Engineer: What is the target, and where does the binder sit?

Analyst: It is a GrdX family protein from Bacillota, possibly a single domain. The binder, an antibody Fv, is modelled against its C-terminal helix and tail and neighbouring loops. Every structure and binding outcome here is computed, with nothing measured.

Engineer: The target sequence is: MIITNNDWVYQKFKDSCNVLFIKGSYRDVLVKVRDKIQEGHELLTHPLSSSLKPNETPYKSIIISENKGTLNFDSVYIIENSIMSYDKFNKNKLINLTDKIIEDFKLIDLTVLESALDI

The starting design is: VH: QVQLVQSGAEVKKPGASVKVSCKASGYTFTSRNLNWVRQATGQGLEWMGGMNPKAGLTGYAQKFQGRVTMTTNTAISTAYMELSSLRSEDTAVYYCVRALRLFVKINPKNVGNPWGQGTLVTVSS VL: QSVLTQPPSASGTPGQRVTISCSGSSSKNYYSGVSWYQQLPGTAPKLLIYSYNKRPSGVPDRFSGSKSGTSASLAIGGLQSEDEADYYCAAADMMNALRQVFGGGTRLTVL

Analyst: H: and L: mark the heavy and light chains, numbered sequentially, and target residues have no prefix. Initially, CDR-H3 runs along L117, D118 and I119, while the light chain reaches L44 to H46.

Engineer: The first trial combines H:R32K, H:L102Y and L:S32G. H:R32 forms a salt bridge with D118, H:L102 lies against L117 and I119, and L:S32 grazes L44 and I119. Do they reduce predicted affinity?

Analyst: Yes, it seems to decrease. No reliable pose emerges, and the three effects cannot be separated.

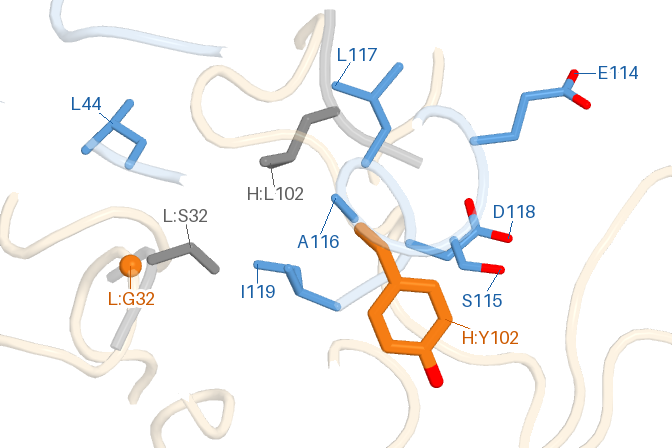
H:L102Y and L:S32G on the earlier pose near L44 and E114 to I119, with old side chains gray, new ones orange and target residues blue. These views use one predicted model apiece and draw its polar contacts as dashes; the text follows the consensus of the predictions, so the two can differ.

Engineer: Next come H:N33D and L:S51G. H:N33 rests on D118 and hydrogen-bonds to it through backbone, while L:S51 has no lasting contact. Sort the pair: stronger binder, weaker binder or no change?

Analyst: Weaker, by prediction, and its placement is uncertain. An aspartate beside D118 may be repelled, though that mutation is not tested alone.

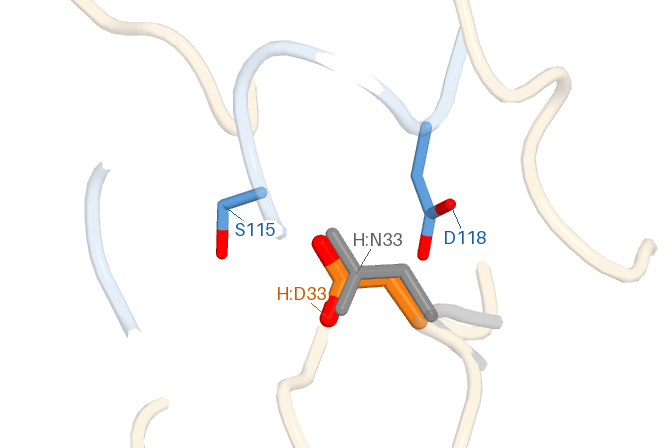
H:N33D overlaid on the earlier pose, beside S115 and D118.

Engineer: H:R101 touches L117 and D118, forming a salt bridge with the latter. True or false: H:R101Y strengthens binding.

Analyst: False; predicted binding weakens, with no dependable pose. Tyrosine cannot pair charges with D118, which probably explains the loss.

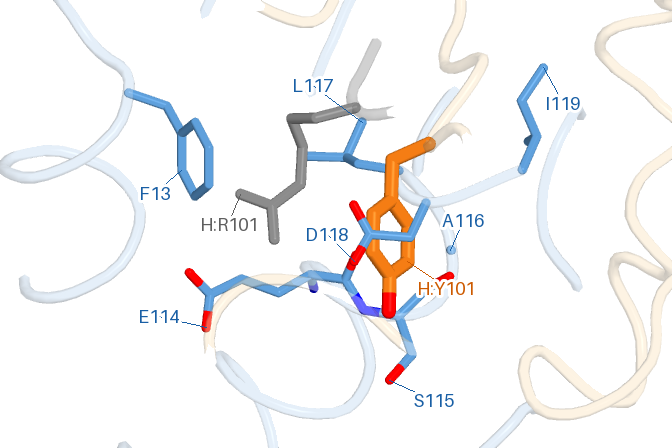
H:R101Y overlaid on the earlier pose, with F13 and E114 to I119.

Engineer: H:L100 pairs backbones with I119, and H:L102 with L117, and both lean on I119. Do H:L100I and H:L102R reduce affinity?

Analyst: No, predicted affinity increases, making this the baseline. Those contacts survive, H:R102 adds a hydrogen bond to the A116 backbone, and nearby H:K105 engages S16 and C17. Arginine's long stem plausibly packs like leucine while its tip donates the bond, but isoleucine may contribute too.

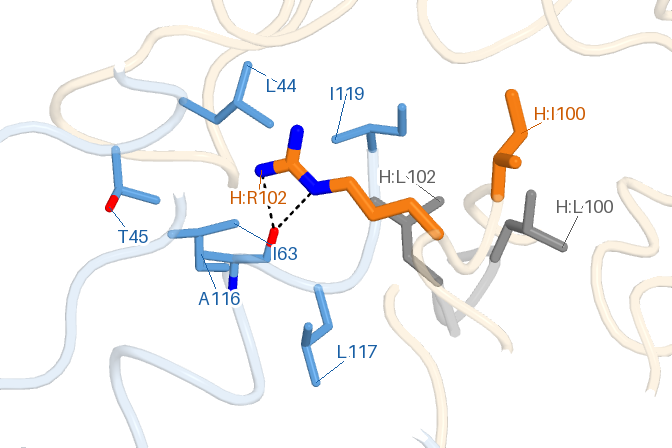
H:L100I and H:L102R among L44, T45, I63, A116, L117 and I119.

Engineer: H:A99 sits against D118. Is H:A99L stronger, weaker or unchanged?

Analyst: Much weaker in the prediction, which finds no convincing pose. There may be too little room for leucine beside the tail.

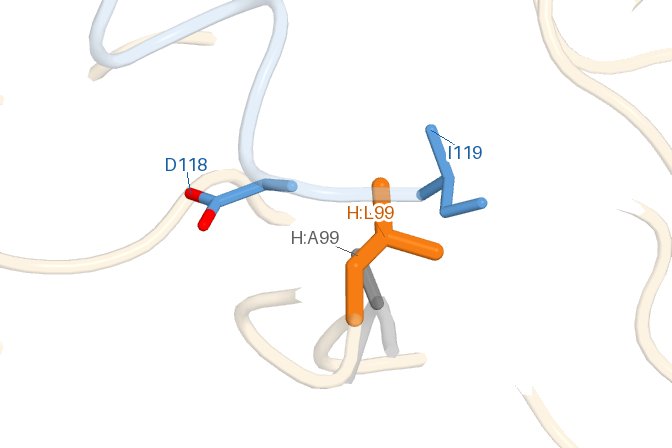
H:A99L next to D118 and I119.

Engineer: Now take H:A99P, L:A97P and L:Q100R. The old residues touch D118, A116 and, faintly, I119, respectively. True or false: these strengthen binding.

Analyst: True, modelled binding improves, and all three join the baseline. H:P99 covers D118 and I119, L:P97 covers V112, S115 and A116, and L:R100 settles against I119, although H:K105 loses its S16 bond. Compact prolines may stiffen the loops, and arginine may suit the acidic terminus, but the credit cannot be divided.

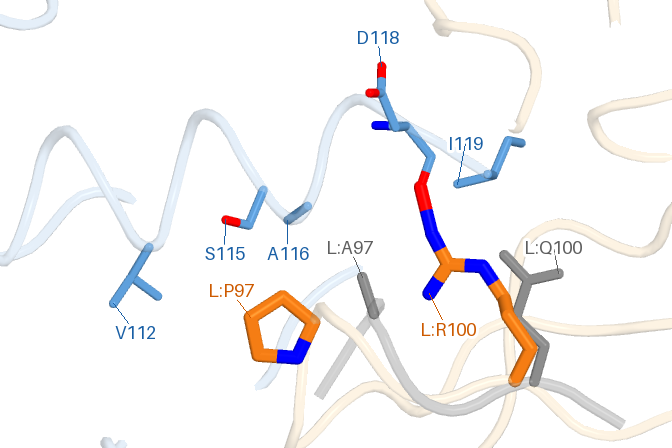
L:A97P and L:Q100R with V112, S115, A116, D118 and I119.

Engineer: H:V111, in CDR-H3, has no regular target contact. Does H:V111N reduce affinity?

Analyst: No, computed affinity rises, so it is carried forward. The asparagine also stays off the target, but H:K105 regains its backbone bond with S16 and touches N18, and H:I106 reaches D15. That suggests an indirect effect on loop shape.

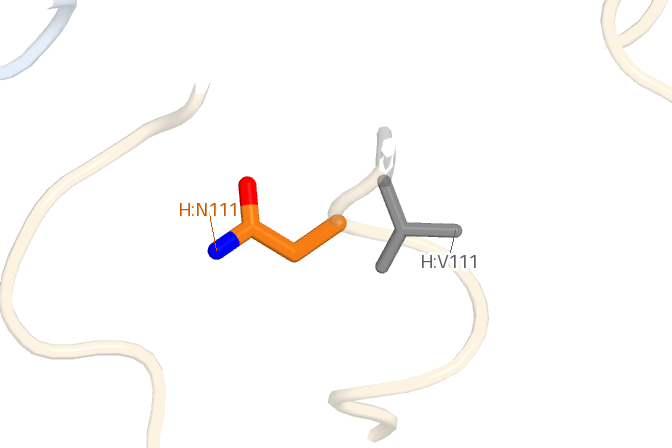
H:V111N, with no target residue near enough to draw.

Engineer: H:A55 brushes T111, H:R102 holds A116, L117 and I119, and L:M95 lies on H46 and S50. Where do H:A55S, H:R102L and L:M95E fall together: stronger, weaker or unchanged?

Analyst: Predicted weaker. Serine still only brushes T111, leucine loses the A116 hydrogen bond, and glutamate leaves S50. Either loss could matter.

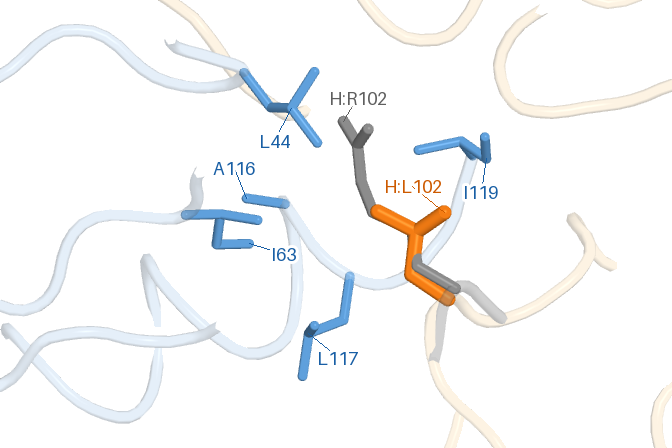
H:R102L amid L44, I63, A116, L117 and I119.

Engineer: In the baseline, L:S32 touches L44 and hydrogen-bonds to its backbone, with L:M95 still on H46 and S50. True or false: L:S32L with L:M95E strengthens binding.

Analyst: False; predicted binding falls sharply. Glutamate keeps H46 and gains a backbone bond with S50, but leucine trades L44 for T45 and A116. H:N33 and H:N52 both lose bonds to S115, so the added bulk may displace the binder.

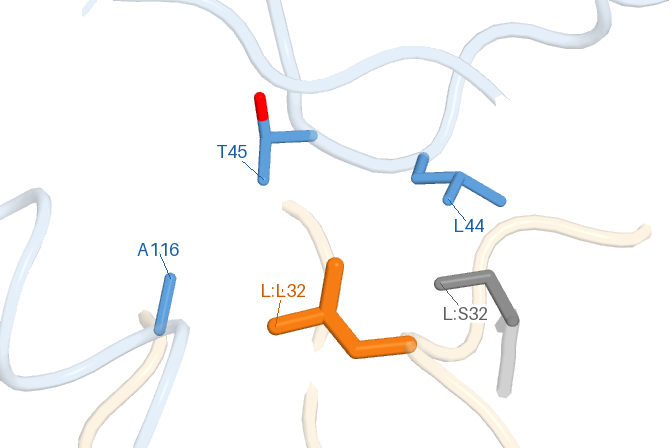
L:S32L beside L44, T45 and A116.

Engineer: Do H:R102L and L:M95E, without H:A55S, reduce affinity? Again they replace the arginine holding A116, L117 and I119 and the methionine on H46 and S50.

Analyst: Yes, modelled affinity decreases. The A116 bond and S50 contact disappear again, as does side-chain packing from H:102 onto L117. The decline evidently does not require H:A55S.

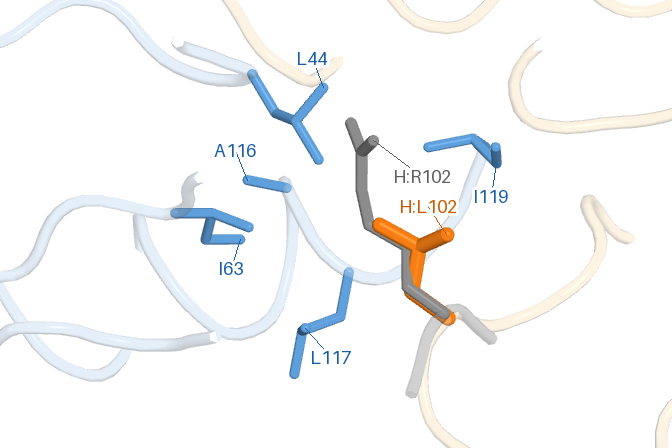
H:R102L with L44, I63, A116, L117 and I119 around it.

Engineer: L:K28 touches D74, L:Y31 has no consistent contact, and L:M95 covers H46 and S50. Sort L:K28I, L:Y31G and L:M95E together: stronger, weaker or unchanged?

Analyst: Far weaker, as computed. Isoleucine leaves D74, glycine hardly reaches L44, glutamate retains only H46, and L:S32 loses its L44 bond. Removing a positive charge near D74 or loosening CDR-L1 with glycine could be responsible.

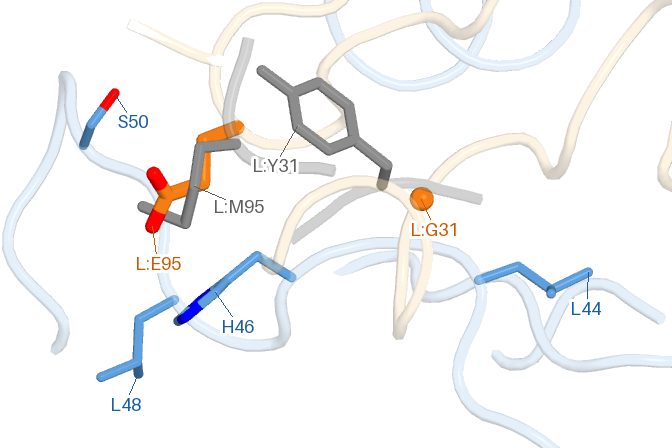
L:Y31G and L:M95E near L44, H46, L48 and S50.

Engineer: H:G112 makes no stable contact. True or false: H:G112R with L:M95E, again replacing the methionine on H46 and S50, strengthens binding.

Analyst: False; predicted binding is essentially unchanged, and the baseline stays. Arginine remains off the target and glutamate only skims H46 and S50. H:K54 gains a salt bridge with E114 while contacts at D15, S16 and N18 go. Unless effects cancel, L:M95E costs little, pointing to its companion mutations in the earlier declines.

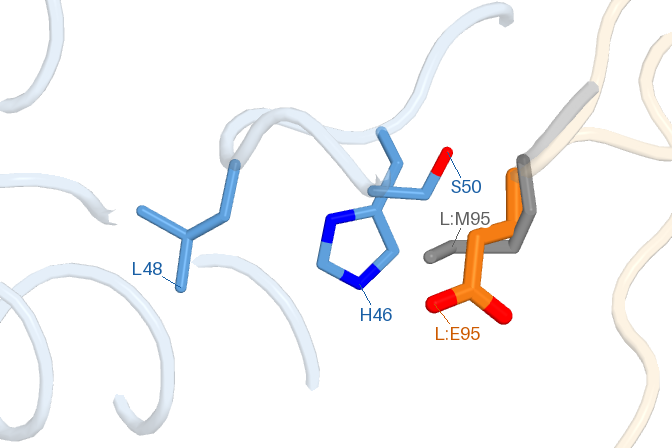
L:M95E alongside H46, L48 and S50.

Engineer: H:P99 rests on D118 and I119, H:F103 on C17, I63 and E66, and L:K28 on D74. Do H:P99Q, H:F103T and L:K28R reduce affinity?

Analyst: Yes, predicted affinity drops steeply. Glutamine keeps both contacts, threonine reaches only C17, arginine leaves D74, and the salt bridge from H:R32 to D118 breaks. Threonine may be too small and glutamine too large, but neither is isolated.

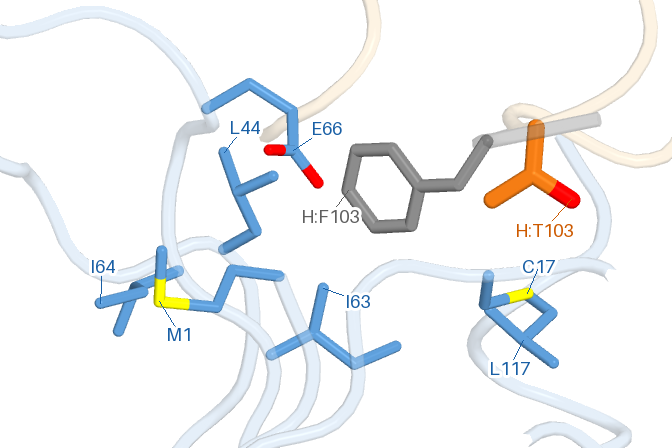
H:F103T among M1, C17, L44, I63, I64, E66 and L117.

Engineer: Framework residue L:Y50 and L:R100 both touch I119, and the arginine hydrogen-bonds to the D118 backbone. Are L:Y50D and L:R100Y together stronger, weaker or unchanged?

Analyst: Much weaker, by prediction. L:Y100 touches I119 and bonds to its backbone, but L:D50 loses contact and H:I100 stops packing on I119. The pair makes the surroundings of an acidic tail more negative, which is probably unfavorable.

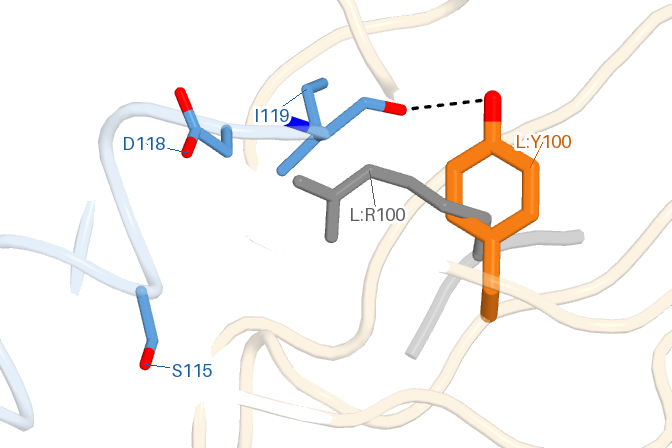
L:R100Y near S115, D118 and I119.

Engineer: True or false: L:S32L alone, replacing the serine bonded to L44, strengthens binding.

Analyst: False; computed binding is far weaker. Leucine touches only T45, and the L44 bond and both heavy-chain bonds to S115 vanish. This mutation suffices for a large loss, probably because it adds bulk and removes a hydroxyl.

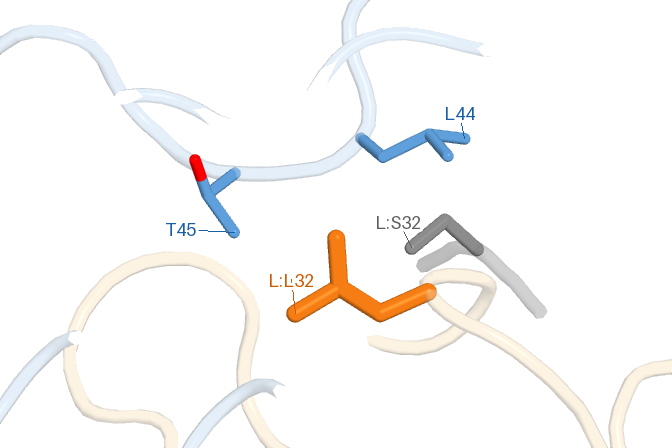
L:S32L next to L44 and T45.

Engineer: Which design is best overall, and what does this target want?

Analyst: The best carries H:A99P, H:L100I, H:L102R, H:V111N, L:A97P and L:Q100R. It has a confidently modelled interface and is predicted to bind far better than the start.

Its sequence is: VH: QVQLVQSGAEVKKPGASVKVSCKASGYTFTSRNLNWVRQATGQGLEWMGGMNPKAGLTGYAQKFQGRVTMTTNTAISTAYMELSSLRSEDTAVYYCVRPIRRFVKINPKNNGNPWGQGTLVTVSS VL: QSVLTQPPSASGTPGQRVTISCSGSSSKNYYSGVSWYQQLPGTAPKLLIYSYNKRPSGVPDRFSGSKSGTSASLAIGGLQSEDEADYYCAAADMMNPLRRVFGGGTRLTVL

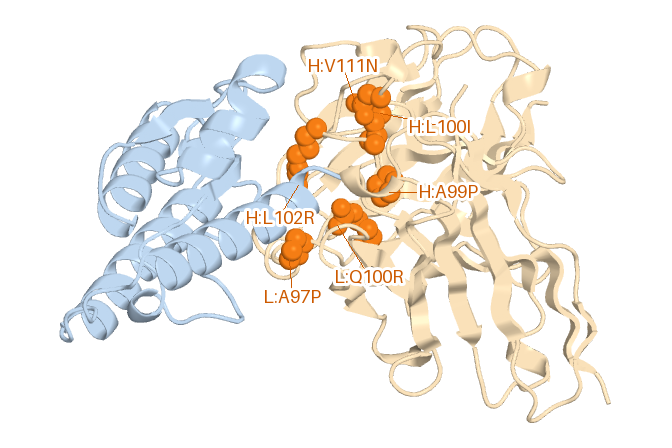
The final complex, with the target pale blue, the binder pale orange and changed side chains as orange spheres.

Analyst: The predictions favor a close grip on the tail. H:I100 and H:R102 pair backbones with I119 and L117, H:R32 and H:R101 supply positive charge to D118, and H:N33 and H:N52 hydrogen-bond to S115. Arginines at H:102 and L:100 combine packing with bonds to the target's backbone. Around these, the predictions favor a small polar serine at L:32 and asparagine at H:111. On evidence from combined mutations, they also favor prolines at H:99 and L:97, aromatics at H:103 and L:50, and lysine at L:28. They disfavor leucine at H:99 or L:32, loss of the H:101 arginine and, less certainly, new acidic side chains beside D118 and I119.